Nanobody variants against a small peptidoglycan-associated lipoprotein

The target was the small peptidoglycan-associated lipoprotein from Bacillaceae.

Target sequence: MKSLSFVFVATFLFLTASCNPVNDSDQLELNKDIKQVVFFSDDENYKQEASYYDAIIELKKEYPAEFDKIVVISAANANRYYDLFKVKQFPAILVVHQDQVLANVNGNVTKDQIIEPLSAVLNNE

Starting nanobody, numbered sequentially along the chain: QLQLVESGGGLVQAGGSMRLSCAASRNFEDYVLGWHRQAPGKQRELVAKILLGFELYADSVKGRFTISRDNTKNTVYLQMNSLKVEDTAVYYCAALDPSRETLYWGQGTQVTVSS

All structures and binding effects described here came from computation, with none measured experimentally.

Round 1 tried F54I in CDR2, which was predicted to be neutral. The phenylalanine had lain against target I56, I70 and V72, whereas the smaller isoleucine reached only I70, suggesting that full coverage of this hydrophobic patch was dispensable. The starting design remained the template, the best design so far.

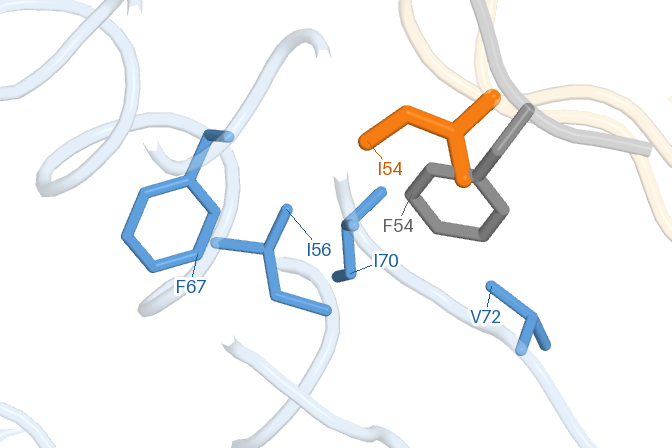
F54I near target I56, F67, I70 and V72, with the old side chain gray, the new one orange and target residues blue. Each close-up shows one of several predicted models, with close polar atoms joined by dashes; the text counts only contacts that most of the models share.

In round 2, V32F in CDR1 was predicted to be strongly deleterious and was dropped. The valine had rested on target Y53, and the variant could not be placed reliably on the target. There was probably too little room for a ring.

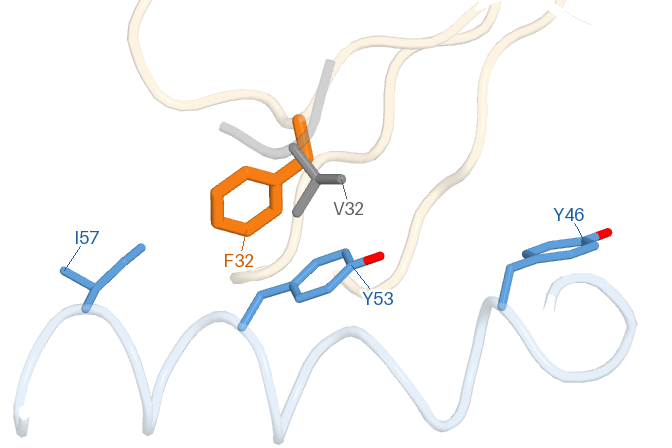
V32F beside target Y46, Y53 and I57.

Round 3 paired L33M+L103M and ranked level with the template, which stayed unchanged. Binder residue 33 went from grazing target Y46 to having no lasting contact, while methionine at 103 took over leucine's packing against that tyrosine. Binder K49 and L96 stopped packing on it, with no apparent net cost.

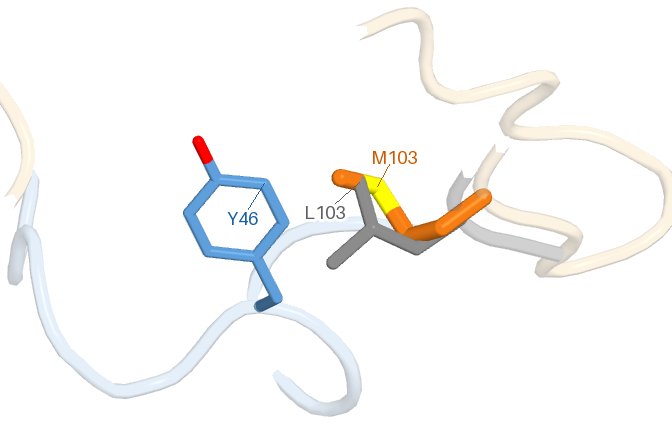
L103M beside target Y46.

With D30Y+F54I, in round 4, the nanobody was predicted to bind more tightly and became the template. Aspartate at 30 in CDR1 had touched target I57; tyrosine kept that contact and extended to K61. Binder I54 again met only target I70. Since F54I alone had been neutral, the gain probably came from the tyrosine, whose ring suits an isoleucine and a lysine's hydrocarbon stem better than a short carboxylate does.

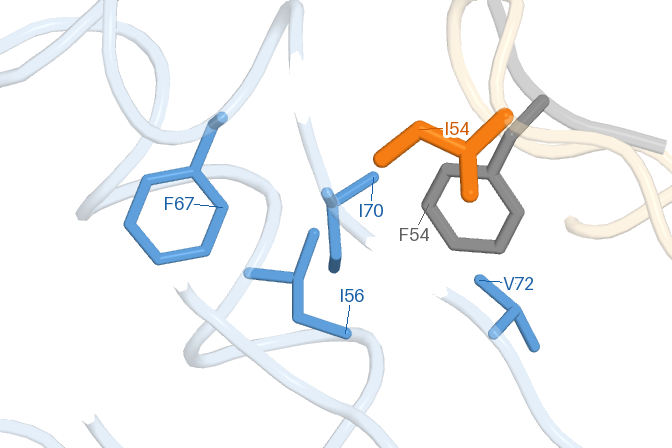
F54I with target I56, F67, I70 and V72.

Round 5 introduced P98F in CDR3, which was predicted to diminish binding sharply and was discarded. Phenylalanine kept proline's contacts with target A50, Y53 and D54 and added I57. However, binder L96 and E101 came off target A50, and binder L52 exchanged packing on target K60 for a backbone hydrogen bond. Proline's compact, rigid ring may have helped seat the loop.

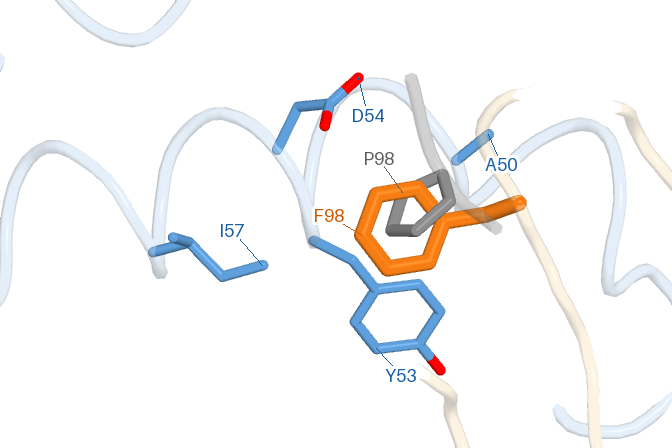
P98F near target A50, Y53, D54 and I57.

The round 6 variant, L51I+L56I+L96W, ranked lower and was set aside. Binder residue 51 lost target I56 and I57, retaining Y53, and binder residue 56 lost target S74, retaining V72. The tryptophan added target K47, but nearby binder P98 left target A50 and Y53. Hydrogen bonds shifted too: binder K49 traded target S41 for the D43 backbone, and binder H36 gained target E44. Either thinner CDR2 packing or crowding by tryptophan could have been responsible.

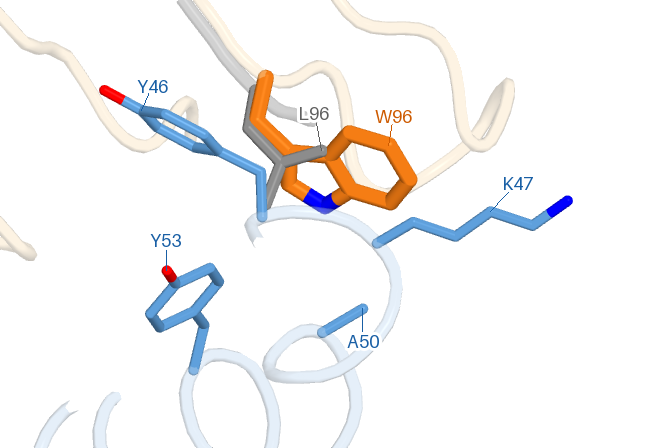
L96W among target Y46, K47, A50 and Y53.

In round 7, L52I+L103Q was predicted to destabilize the complex, so the template stood. Binder I52 preserved the contacts with target I57 and K60 and added a backbone hydrogen bond to K60, while binder Q103 still lay against target Y46. The contacts did not explain the decline, although a polar amide may suit that ring less well than leucine or methionine.

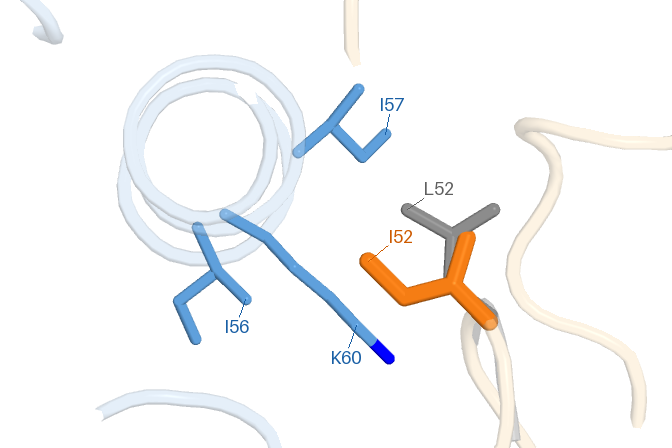
L52I beside target I56, I57 and K60.

Round 8 combined G53D+E55K+D97E, which was predicted to be beneficial, and all three mutations entered the template. Where glycine had made no lasting contact, binder D53 formed a salt bridge with target K60, despite lying near the similarly charged target D68. Binder residue 55 still only brushed target V72, and residue 97 stayed off the interface. Elsewhere, binder V32 gained target Y46 and binder L96 gained target K47. The salt bridge was a plausible cause, but no variant isolated it.

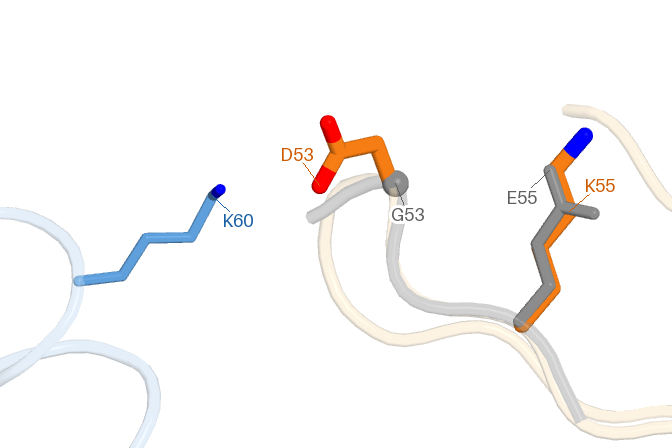
G53D+E55K with target K60.

Round 9 gave L51F+I54L+E101S, a variant predicted to bind more weakly and not retained. Binder F51 touched the same residues as leucine, and L54 added target V72 to I70. The short serine at 101 only skimmed target K47 and A50, where glutamate had packed against A50. Binder V32 also lost target Y46, binder L52 lost target I57, and the salt bridge to target K60 disappeared, so the cost may have been spread across the loops.

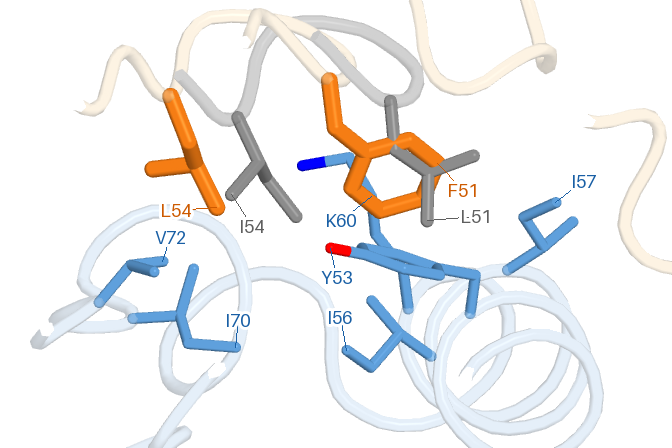
L51F+I54L near target Y53, I56, I57, K60, I70 and V72.

K49D+L103R, in round 10, ranked far lower and was rejected. Binder K49 had formed a salt bridge with target E49 and hydrogen bonds with target S41 and Y53, while binder L103 had leaned on target Y46 and K47. No dependable arrangement emerged for the variant. Aspartate would have faced an acidic patch and arginine a lysine, so repulsion at either site was plausible.

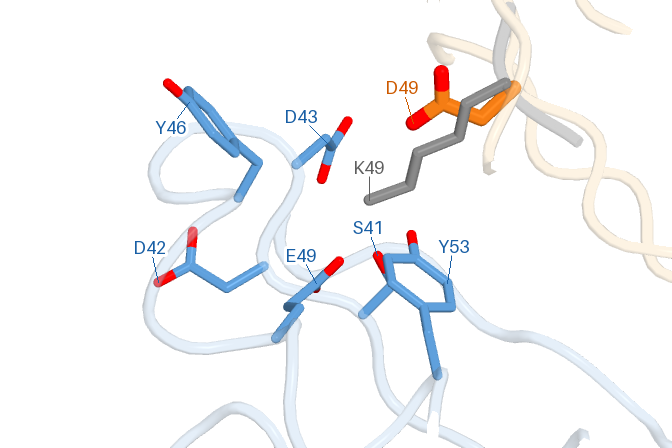
K49D with target S41, D42, D43, Y46, E49 and Y53.

Round 11 tested V32K+A94I, which was predicted to destabilize the complex severely and went no further. Binder V32 had nestled against target Y46 and Y53, with binder A94 just reaching Y46. The variant's placement was too uncertain to assign contacts. Together with V32F, this suggested limited space at 32, though a buried charge or the added bulk at 94 could also have mattered.

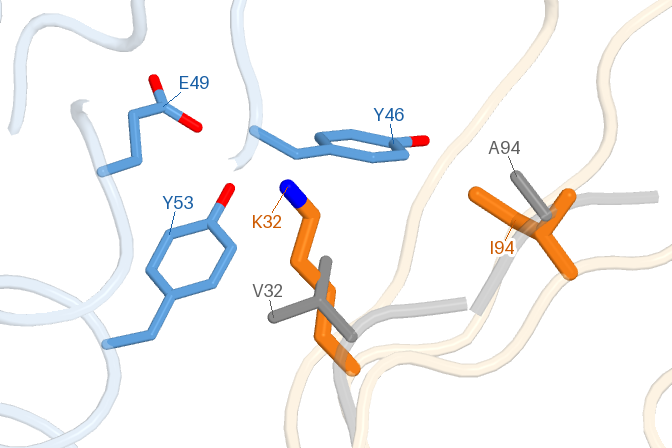
V32K+A94I near target Y46, E49 and Y53.

In round 12, L51F+L96Y+S99I was predicted to bind much more weakly, leaving the template in place. Tyrosine at 96 kept target Y46, K47 and A50 but lost Y53, and binder P98 came away from target Y53 and D54. Binder residue 99 gave up its faint touch on target D54. Binder F51 retained leucine's partners, while its neighbour L52 again lost target I57. CDR3 appeared less well seated, but no single mutation could be blamed.

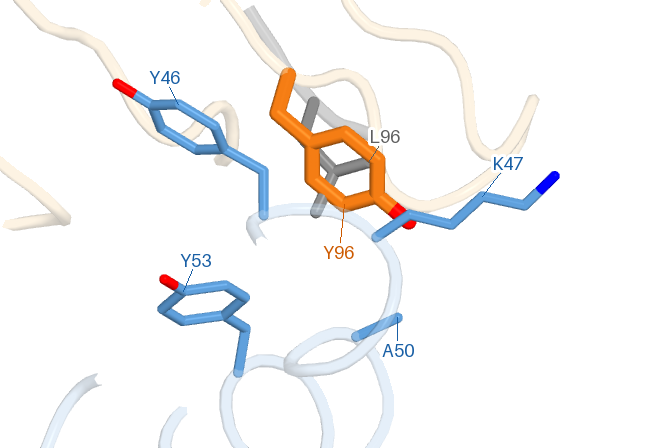
L96Y among target Y46, K47, A50 and Y53.

Round 13 made L96F alone, which was predicted to boost binding and was carried forward. Phenylalanine met the same target residues as leucine, Y46, K47, A50 and Y53, although binder P98 lost target D54. The ring probably filled this tyrosine-lined site more fully, without tyrosine's hydroxyl or tryptophan's bulk.

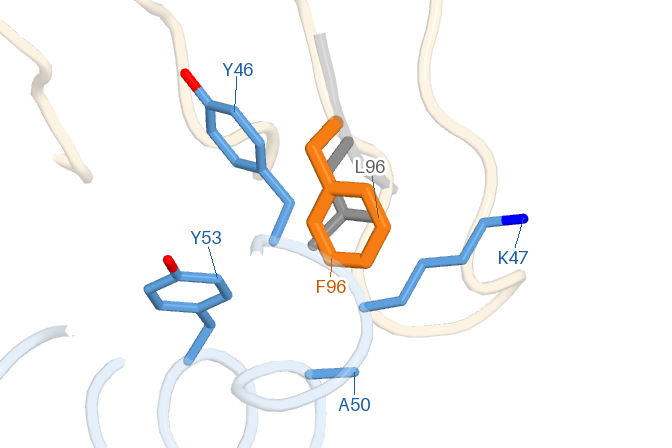
L96F among target Y46, K47, A50 and Y53.

For round 14, I54L+F96M+P98I was predicted to be deleterious and was not adopted. Methionine at 96 lost target K47, isoleucine at 98 exchanged target A50 for D54, and leucine at 54 added target V72. Giving up the aromatic ring or the proline's rigidity may have loosened CDR3, though their effects could not be separated from that of I54L.

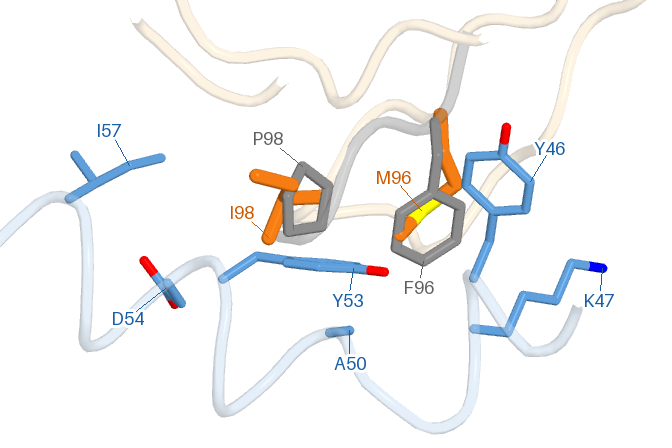
F96M+P98I near target Y46, K47, A50, Y53, D54 and I57.

Round 15 took L51F+I54L, which ranked lower and was also dropped. Binder F51 kept target Y53, I56 and I57, and binder L54 gained target V72. As in every variant containing L51F, binder L52 lost target I57, hinting that the larger ring displaced its neighbour. A cost from I54L remained possible.

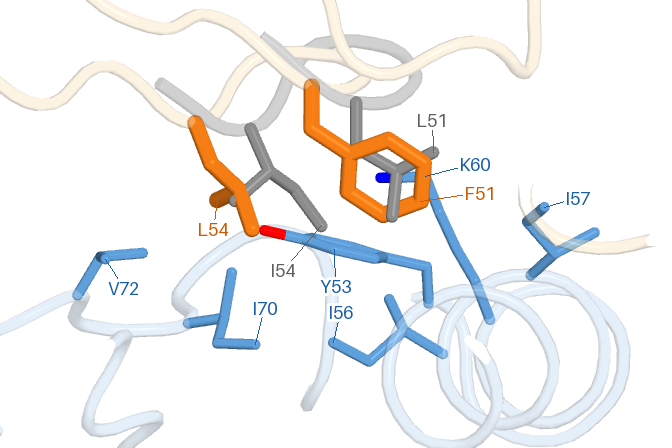
L51F+I54L with target Y53, I56, I57, K60, I70 and V72.

In round 16, Y30D+I54L was predicted to diminish binding, and the template was kept. Both residues at binder position 30 touched target I57, the tyrosine no longer reaching K61 in this template, and binder L54 again added target V72. The contacts alone gave no explanation, but the result agreed with round 4 in suggesting that tyrosine suited target I57 better than aspartate did.

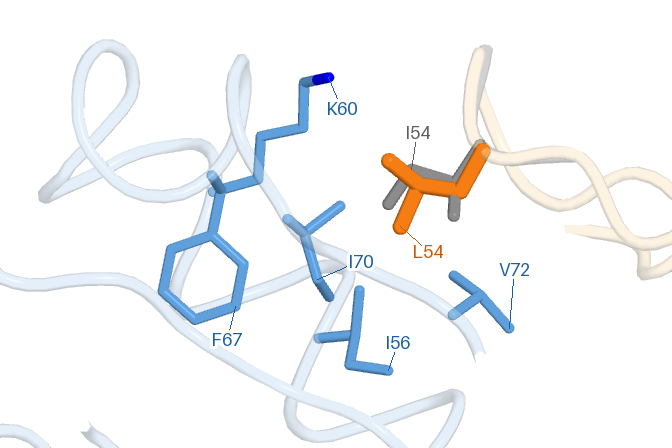
I54L beside target I56, K60, F67, I70 and V72.

Round 17 examined L33M alone, which left predicted binding about the same and was not incorporated. Neither side chain made a persistent contact with the target, consistent with a conservative exchange outside the interface.

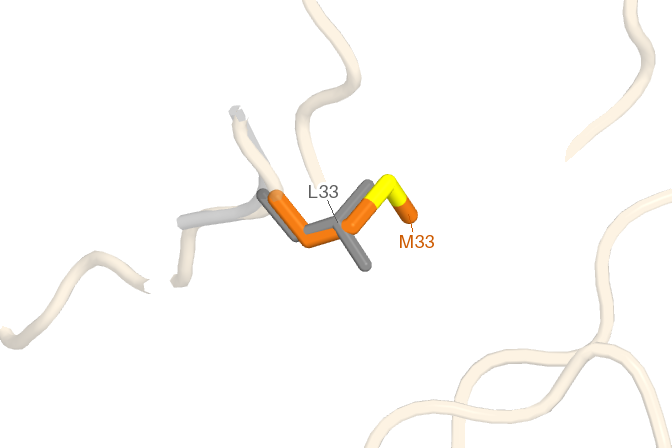
L33M, with no target residue near enough to be drawn.

The best design overall was the round 13 template, carrying D30Y+G53D+F54I+E55K+L96F+D97E. It ranked far higher than the start, and its interface was predicted with confidence.

Final sequence: QLQLVESGGGLVQAGGSMRLSCAASRNFEYYVLGWHRQAPGKQRELVAKILLDIKLYADSVKGRFTISRDNTKNTVYLQMNSLKVEDTAVYYCAAFEPSRETLYWGQGTQVTVSS

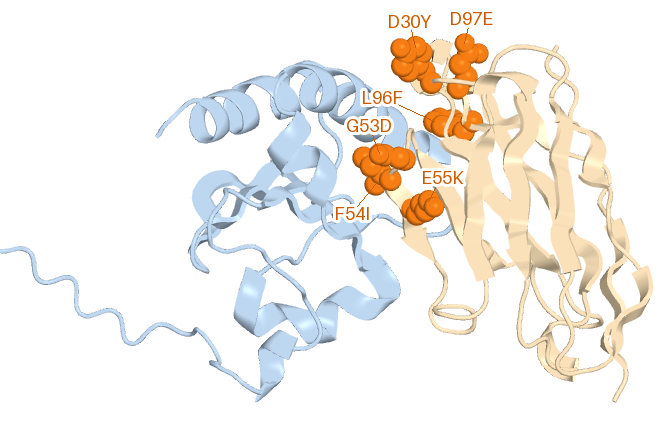
The final complex, with the target pale blue, the binder pale orange and side chains that differ from the start as orange spheres.

Taken together, the predictions favored close-fitting nonpolar side chains over the target's helical surface at Y46, A50, Y53 and I57. On the binder, that meant a small valine at 32, phenylalanine at 96, proline at 98 and tyrosine at 30, with leucines retained at 51, 52, 56 and 103. Either isoleucine or phenylalanine served at 54, against target I70, and methionine was tolerated at 33 and 103. The favored polar contacts joined binder K49 to target S41, E49 and Y53, and possibly binder D53 to target K60. Framework residues also took part but were never varied, including binder H36 against target Y46 and binder D59 against target N77 and R80.

The predictions most clearly disfavored phenylalanine at binder position 32 or 98. On the weaker evidence of combined mutations, they also argued against lysine at 32, an acid at 49, phenylalanine at 51, tyrosine or tryptophan at 96, and polar or charged residues at 103. A larger side chain that reached more of the target was no guarantee of tighter predicted binding, particularly when its neighbours lost their own contacts.